# Editing a nanobody against ribosomal protein bS6

The nanobody covers a patch of β-strands and adjoining loops on bS6, a bacterial protein of the small ribosomal subunit. The surface mixes aliphatic, aromatic and charged side chains. All structures and changes in binding here come from computation, not measurement.

Target: MERRSNGMNKYESIFIINPELGEEKRKEVIDKIKAVITSSGGNLLGLDEWGVRRLAYPVKGCEEGYYCFLNLEAIPAVIESLERNYRTIEEIIKYLSVRIEERKPKPKKIKPKRYRPRIKQEYGNRRYESRRYERR

Starting nanobody: QVQLQESGGGLVQAGGSLRLSCAASGYTSGILDMGWYRQAPGKEREFVAAIDAQGDTGYADSVKGRFTISRDNAKNTVYLQMNSLKPEDTAVYYCAAEGIRSPGELYWGQGTQVTVSS

Co-folded model of the target and the binder:
Amino acid sequence: MERRSNGMNKYESIFIINPELGEEKRKEVIDKIKAVITSSGGNLLGLDEWGVRRLAYPVKGCEEGYYCFLNLEAIPAVIESLERNYRTIEEIIKYLSVRIEERKPKPKKIKPKRYRPRIKQEYGNRRYESRRYERR
Amino acid sequence: QVQLQESGGGLVQAGGSLRLSCAASGYTSGILDMGWYRQAPGKEREFVAAIDAQGDTGYADSVKGRFTISRDNAKNTVYLQMNSLKPEDTAVYYCAAEGIRSPGELYWGQGTQVTVSS
Repeated sequence: MERRSNGMNKYESIFIINPELGEEKRKEVIDKIKAVITSSGGNLLGLDEWGVRRLAYPVKGCEEGYYCFLNLEAIPAVIESLERNYRTIEEIIKYLSVRIEERKPKPKKIKPKRYRPRIKQEYGNRRYESRRYERR
Repeated sequence: QVQLQESGGGLVQAGGSLRLSCAASGYTSGILDMGWYRQAPGKEREFVAAIDAQGDTGYADSVKGRFTISRDNAKNTVYLQMNSLKPEDTAVYYCAAEGIRSPGELYWGQGTQVTVSS
């Protein structure tokens, strides 16, 4: 029995915004991403703003990032458009989208959490030169 | 769950080269980035290099210009090419990965020893 007859799949998508961006500009970025999904025919199921967290690694000169997590249903073309926007928006420093399969009995997995910060940092008090990691 | 397996460690003379590999298995489609940390005896674990799903890289200052991180998506493997090795590069090197469902938390490999002799 098919869950969707129109070719829509479920996705998880995360994007991480430069934490130095002001709140108003951050809202603009988030709203643009939401609009990309809906204008491309996607169905936004949820958006969780997980807030500022320390990055596992320095990214584009940032040691922290503002994490946003999406659940959506979409055809693959919507994901292509979404990730194209992630790549072109300067303030988005990292992202990933993953298709979710629901055809099997629920596997053992860690329960989804809206927030699970780790306090322990992997970096010491070392100084780094912060750099933007630019595309060529 | 993501499992990480390092290989390629060993003993090498100063000025030499070594290439580390880290193969990921399990839920590999959910990996945001992969990278390397190292820990020398009596010291804290420190960041070395990382590569994200888009291929963008970052390096610790102490290894820039000497180490290169790369990946092979078909094999779910990242590599660390270590050139111009120095005795201070001696450490256990750990592969690490951040997953989409556990932001800010790292999965760790078991580590591989790299020893650089004078």

Numbering runs sequentially along each chain rather than following an antibody scheme. Each mutant is built on, and compared with, the best design so far, called the template.

## 1. Y27→F and A53→K

What happens when CDR1 loses a hydroxyl and CDR2 gains a charge? Binder Y27 grazes target E12, V98 and I100, while binder A53 brushes target L96.

The pair is predicted to destabilize the complex strongly. The pose shifts, K53 packs against target L96, and F27 has no lasting contact. Binder S29 and R101 gain contacts with target E12, so the contacts leave the loss unexplained.

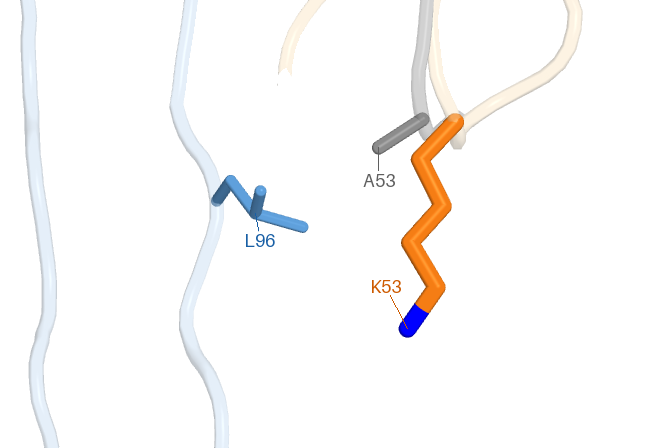
A53→K beside target L96, with the old binder overlaid on the new pose, the old side chain gray, the new orange and target residues blue. Dashes in these pictures mark polar contacts in a single prediction; the discussion ignores those that don't recur across predictions.

## 2. L32→W

How does an indole fare in CDR1, where binder L32 rests on target L96?

The predicted effect is strongly negative. W32 reaches target I14, I16, K94, Y95 and L96, but the nanobody moves and its E98 loses a hydrogen bond to target Y67. The ring may fit only by displacing the binder.

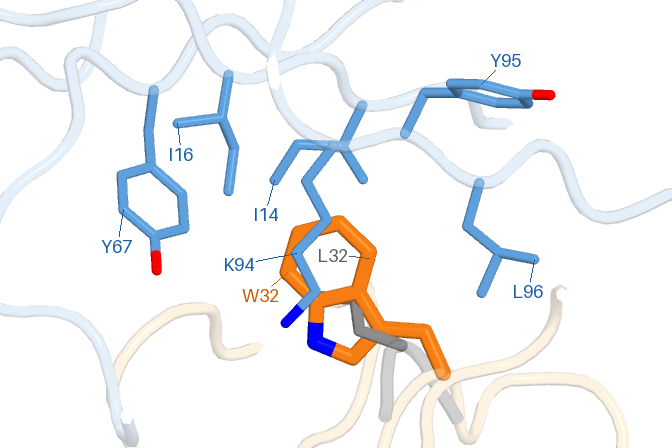
L32→W with target I14, I16, Y67, K94, Y95 and L96.

## 3. G30→I and L32→I

What do two isoleucines do in CDR1? Binder G30 skims target L96 and V98, and binder L32 packs against L96.

This mutant is predicted to destabilize the complex. I30 remains peripheral, while I32 meets target I14, K94 and L96 in a shifted pose. Branching near the backbone could strain the loop at either position.

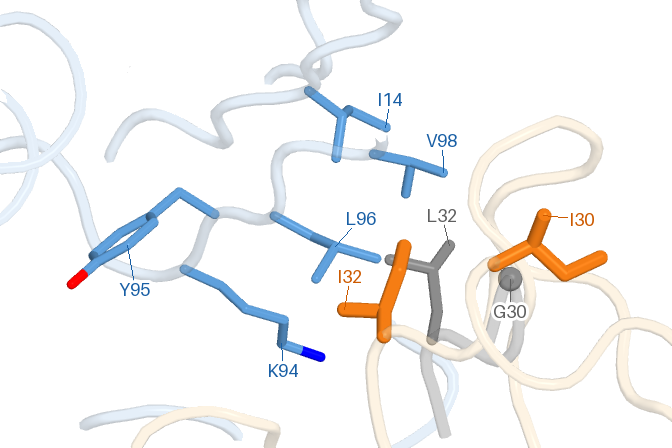
G30→I and L32→I with target I14, K94, Y95, L96 and V98.

## 4. R101→K and P103→L

How does CDR3 respond to a different cation and the removal of proline? Binder R101 forms a salt bridge with target E12, and binder P103 lies against target W50 and Y67.

The predicted effect is positive, and this mutant becomes the template. In an adjusted pose, K101 keeps the bridge and packs against target E12 and F69, while L103 contacts target W50 and R53. Leucine may suit the tryptophan's broad face, though neither edit is tested alone.

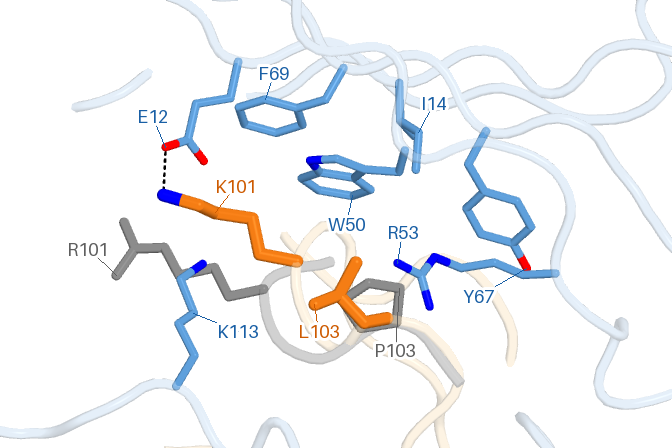
R101→K and P103→L with target E12, W50, R53, Y67 and F69.

## 5. Q54→R and E105→Y

What follows from adding positive charge and removing negative charge? Binder Q54, in CDR2, packs on target Y95 and hydrogen-bonds to its backbone. Binder E105, in CDR3, grazes target R116.

A large destabilization is predicted. The pose changes, and R54 bonds to target Y95 and bridges to target E83, but sits near target R87. Y105 only brushes target Y128. Repulsion between the arginines may contribute.

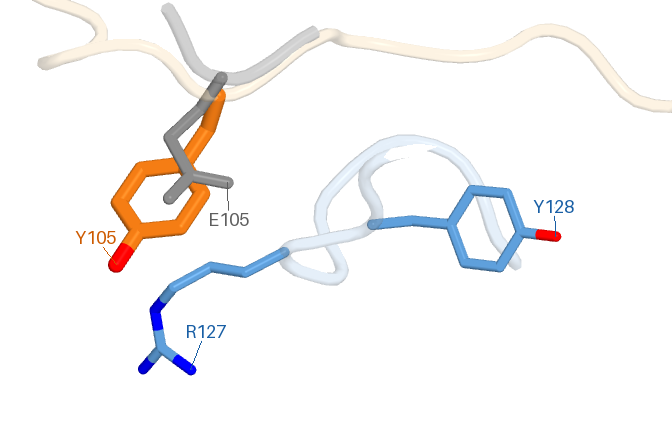
E105→Y near target R127 and Y128, with the old binder overlaid on the new pose.

## 6. Y27→S and I31→L

What about reshaping the fringe of CDR1? Binder Y27 lightly touches target E12, V98 and I100, and binder I31 skims target L96.

Together the edits are predicted to destabilize the complex greatly. The binder shifts, S27 makes no persistent contact, and L31 stays marginal. Both mutants lacking Y27 fare poorly, hinting that tyrosine matters, but each carries a second edit.

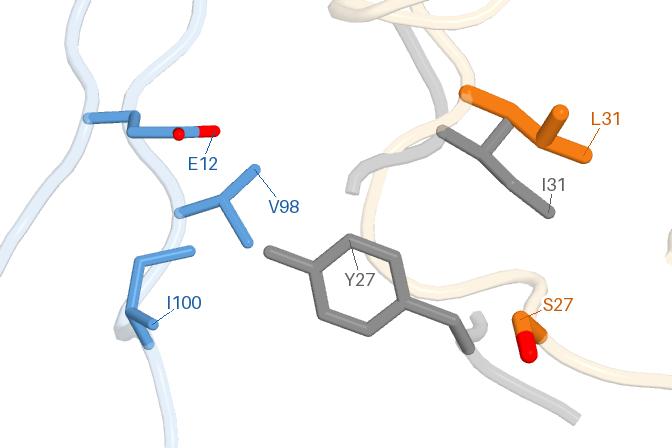
Y27→S and I31→L with target E12, V98 and I100.

## 7. Q54→F

Can a ring stand in for binder Q54, which packs on target Y95 and bonds to its backbone?

The predicted effect is large and negative. F54 still packs there, in an altered pose, but cannot form the hydrogen bond. Arginine also gave up the backbone bond, suggesting that glutamine's amide helps position CDR2.

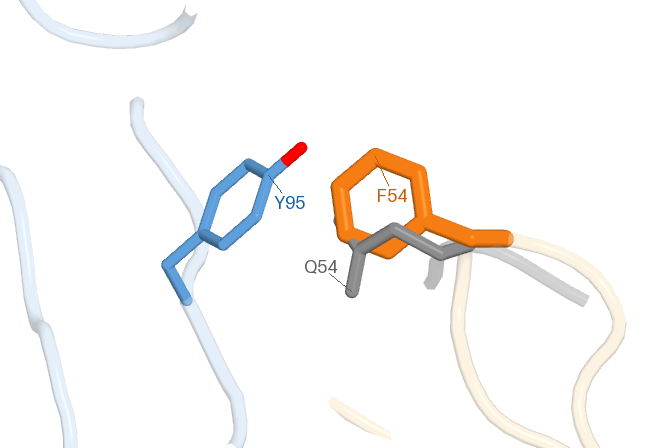
Q54→F beside target Y95.

## 8. G104→N

Is there room for an amide at binder G104, a CDR3 residue with no consistent target contact?

The edit is predicted to destabilize the complex. The pose moves, and N104 only grazes target R53. It may disturb the loop while offering little in return.

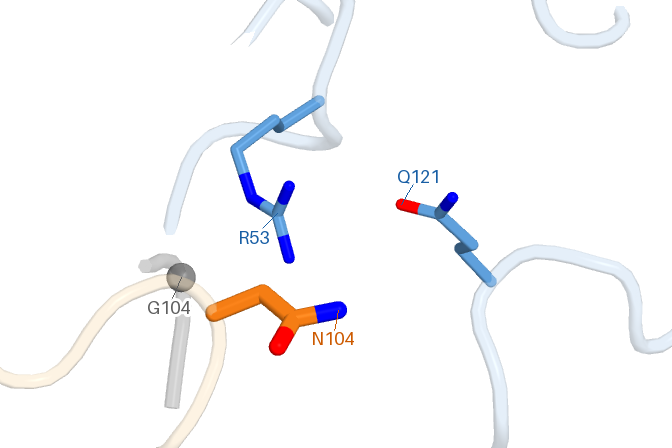
G104→N near target R53 and Q121, with the old binder overlaid on the new pose.

## 9. G104→S

And what does serine do in place of the same uninvolved glycine?

The predicted effect is about neutral, so the template stays. S104 packs against target Y67 as the pose shifts. This position apparently tolerates a small side chain better than a larger one.

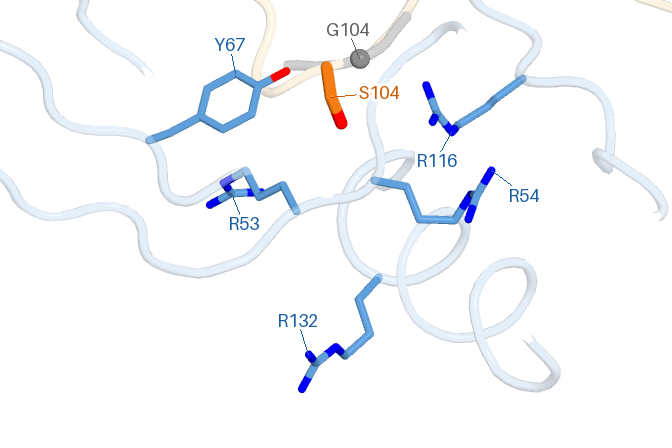
G104→S with target R53, R54, Y67, R116 and R132.

## 10. G30→K

What does lysine bring to binder position 30, where glycine skims target L96 and V98?

It is predicted to destabilize the complex severely. K30 bridges to target E12 and packs on target V98, with the nanobody repositioned. These attractive contacts may be outweighed by the loss of a loop conformation that glycine permits.

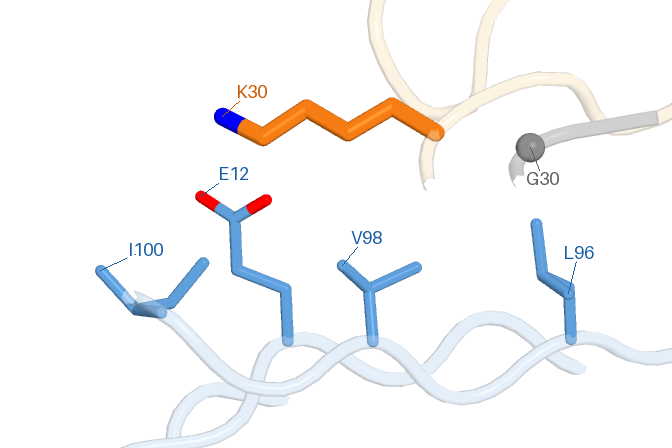
G30→K with target E12, L96, V98 and I100.

## 11. G30→S and E105→F

How does a small side chain there combine with a ring in CDR3? Binder G30 brushes target L96 and V98, and binder E105 brushes target R116.

The predicted effect is strongly negative. S30 remains marginal, while in the shifted pose F105 packs on target E129 and binder L103 meets target Y67. Either edit could be responsible, although all three replacements of G30 accompany predicted losses.

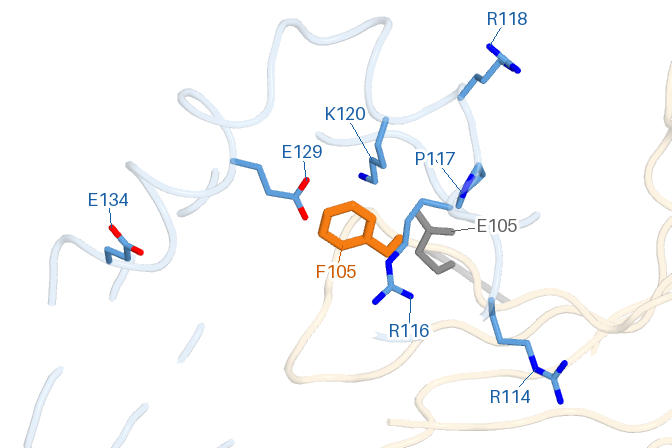
E105→F with target R114, R116, P117, R118 and E129.

## 12. G58→S

What happens at binder G58, a CDR2 glycine that just reaches target Y57?

Serine is predicted to stabilize the complex, and this mutant becomes the template. S58 packs on target Y57. As the pose adjusts, binder D33 gains a hydrogen bond to that tyrosine and binder L32 packs on target Y95. Serine probably fills a small gap beside the ring.

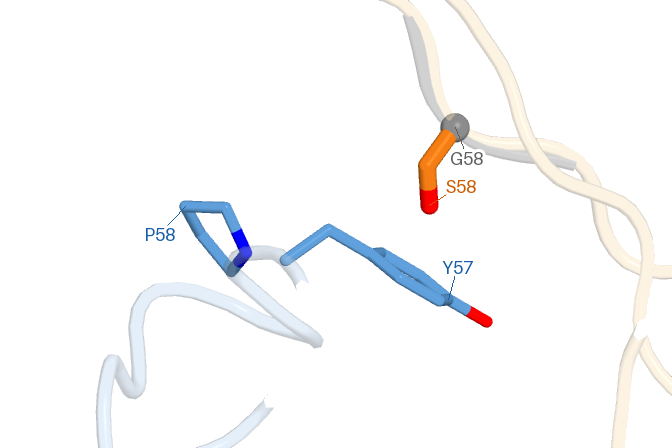
G58→S with target Y57 and P58, the old binder overlaid on the new pose.

## 13. S58→R

How does a long cation compare with binder S58, which sits against target Y57?

The predicted effect is negative. R58 keeps that contact and extends to target V59, but gains no salt bridge. Confining a flexible, charged chain may cost more than the packing returns.

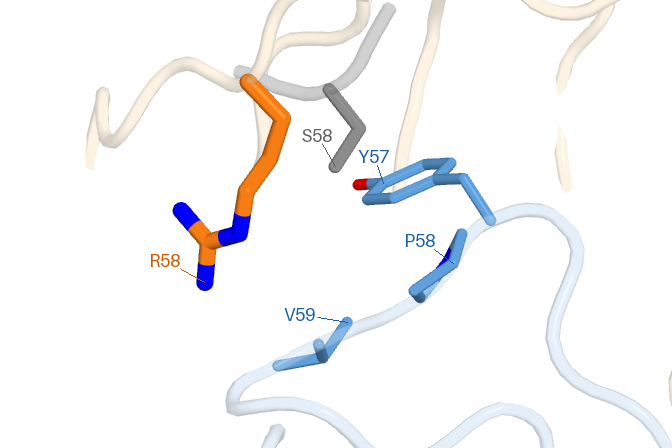
S58→R with target Y57, P58 and V59.

## 14. E105→L

Does the charge of binder E105 matter, given that it now has no stable target contact?

Predicted stability is essentially unchanged, and the template is retained. The pose shifts, and L105 merely brushes target Q121, E129 and R132. The charge seems dispensable, so the earlier losses may reflect the aromatic rings or their companion edits.

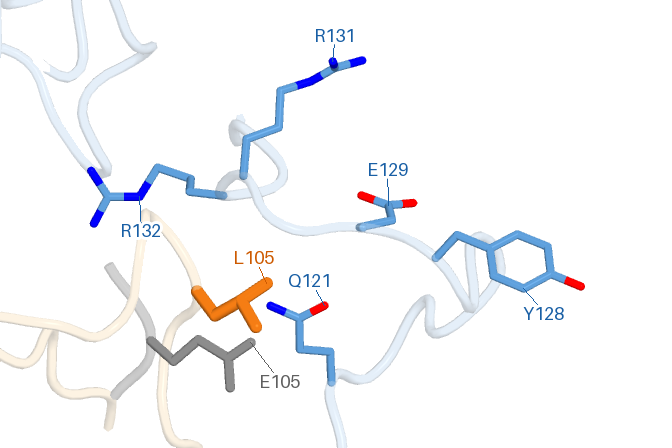
E105→L with target Q121, Y128, E129, R131 and R132.

## 15. K101→S and G104→D

What if CDR3 becomes more negative? Binder K101 bridges to target E12 and packs on E12 and F69, while binder G104 grazes target Y67.

The mutant is predicted to destabilize the complex sharply. S101 loses those contacts, and D104 only skims target R53 and a basic stretch around K113. The pose shifts: binder D33 gains packing on target K94, but binder L32 leaves target Y95 and binder I100 leaves target F69. The missing bridge is a plausible cause, though aspartate may also crowd the loop.

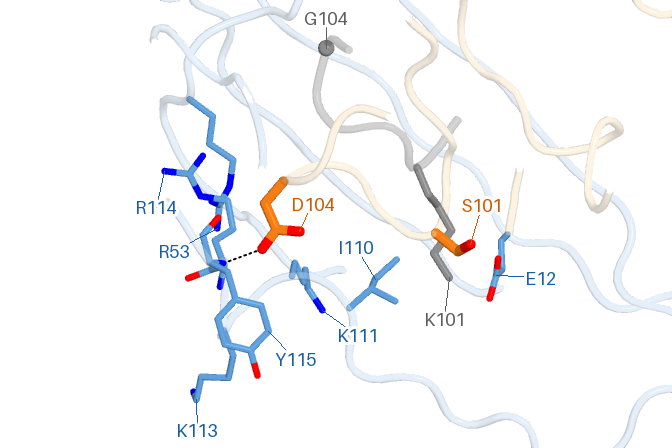
K101→S and G104→D with target E12, R53, K111, K113, R114 and Y115.

## 16. D33→W and K101→R

What comes of an indole in CDR1 and a return to arginine in CDR3? Binder D33 packs on and hydrogen-bonds to target Y57, and bridges to target K94. Binder K101 contacts target E12 and F69.

The pair is predicted to stabilize the complex and becomes the template. W33 packs on target A56 and Y57, while binder D52 takes over the bridge to K94. R101 keeps the bridge to target E12 but not the F69 contact. Broader packing with the charge pairing preserved may explain the gain, though neither edit is isolated.

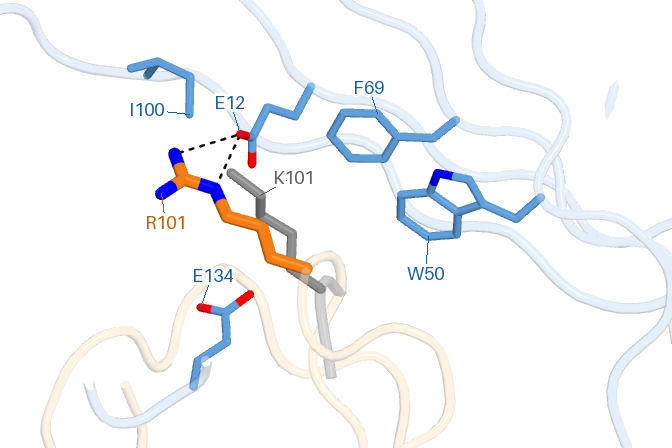
K101→R with target E12, W50, F69, I100 and E134.

## What this target wants

The best design carries D33→W, G58→S and P103→L. It is predicted to be far more stable in complex than the starting nanobody, with a confidently modelled interface.

Final nanobody: QVQLQESGGGLVQAGGSLRLSCAASGYTSGILWMGWYRQAPGKEREFVAAIDAQGDTSYADSVKGRFTISRDNAKNTVYLQMNSLKPEDTAVYYCAAEGIRSLGELYWGQGTQVTVSS

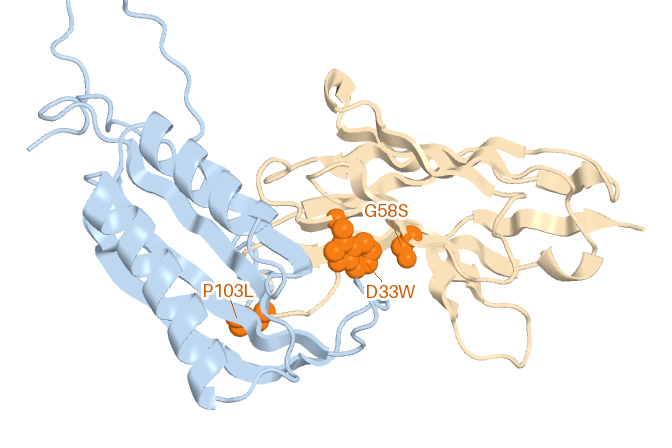
The final complex, with the target pale blue, the binder pale orange and side chains that differ from the start as orange spheres.

The predictions favor surrounding target Y57 with binder W33, F47, A50 and a small serine at 58. They favor aliphatic residues on the strands: binder L32 and I100 against target L96, and binder L103 against target W50.

The favored polar pattern pairs arginine or lysine at binder 101 with target E12, and a binder acid, here D52, with target K94. Binder Q54 and Y37 bond to the target backbone at Y95 and A56, while binder Y27 and E98 bond to target E12 and Y67. Binder Y37 and E98, like the other unedited positions, are supported only by the modelled contacts.

The predictions argue against replacing binder G30 or Q54, and less firmly Y27. They also disfavor tryptophan at 32, arginine at 58, and asparagine or possibly aspartate at 104. Extra contacts alone are a poor guide, since several mutants gain them and still lose predicted stability.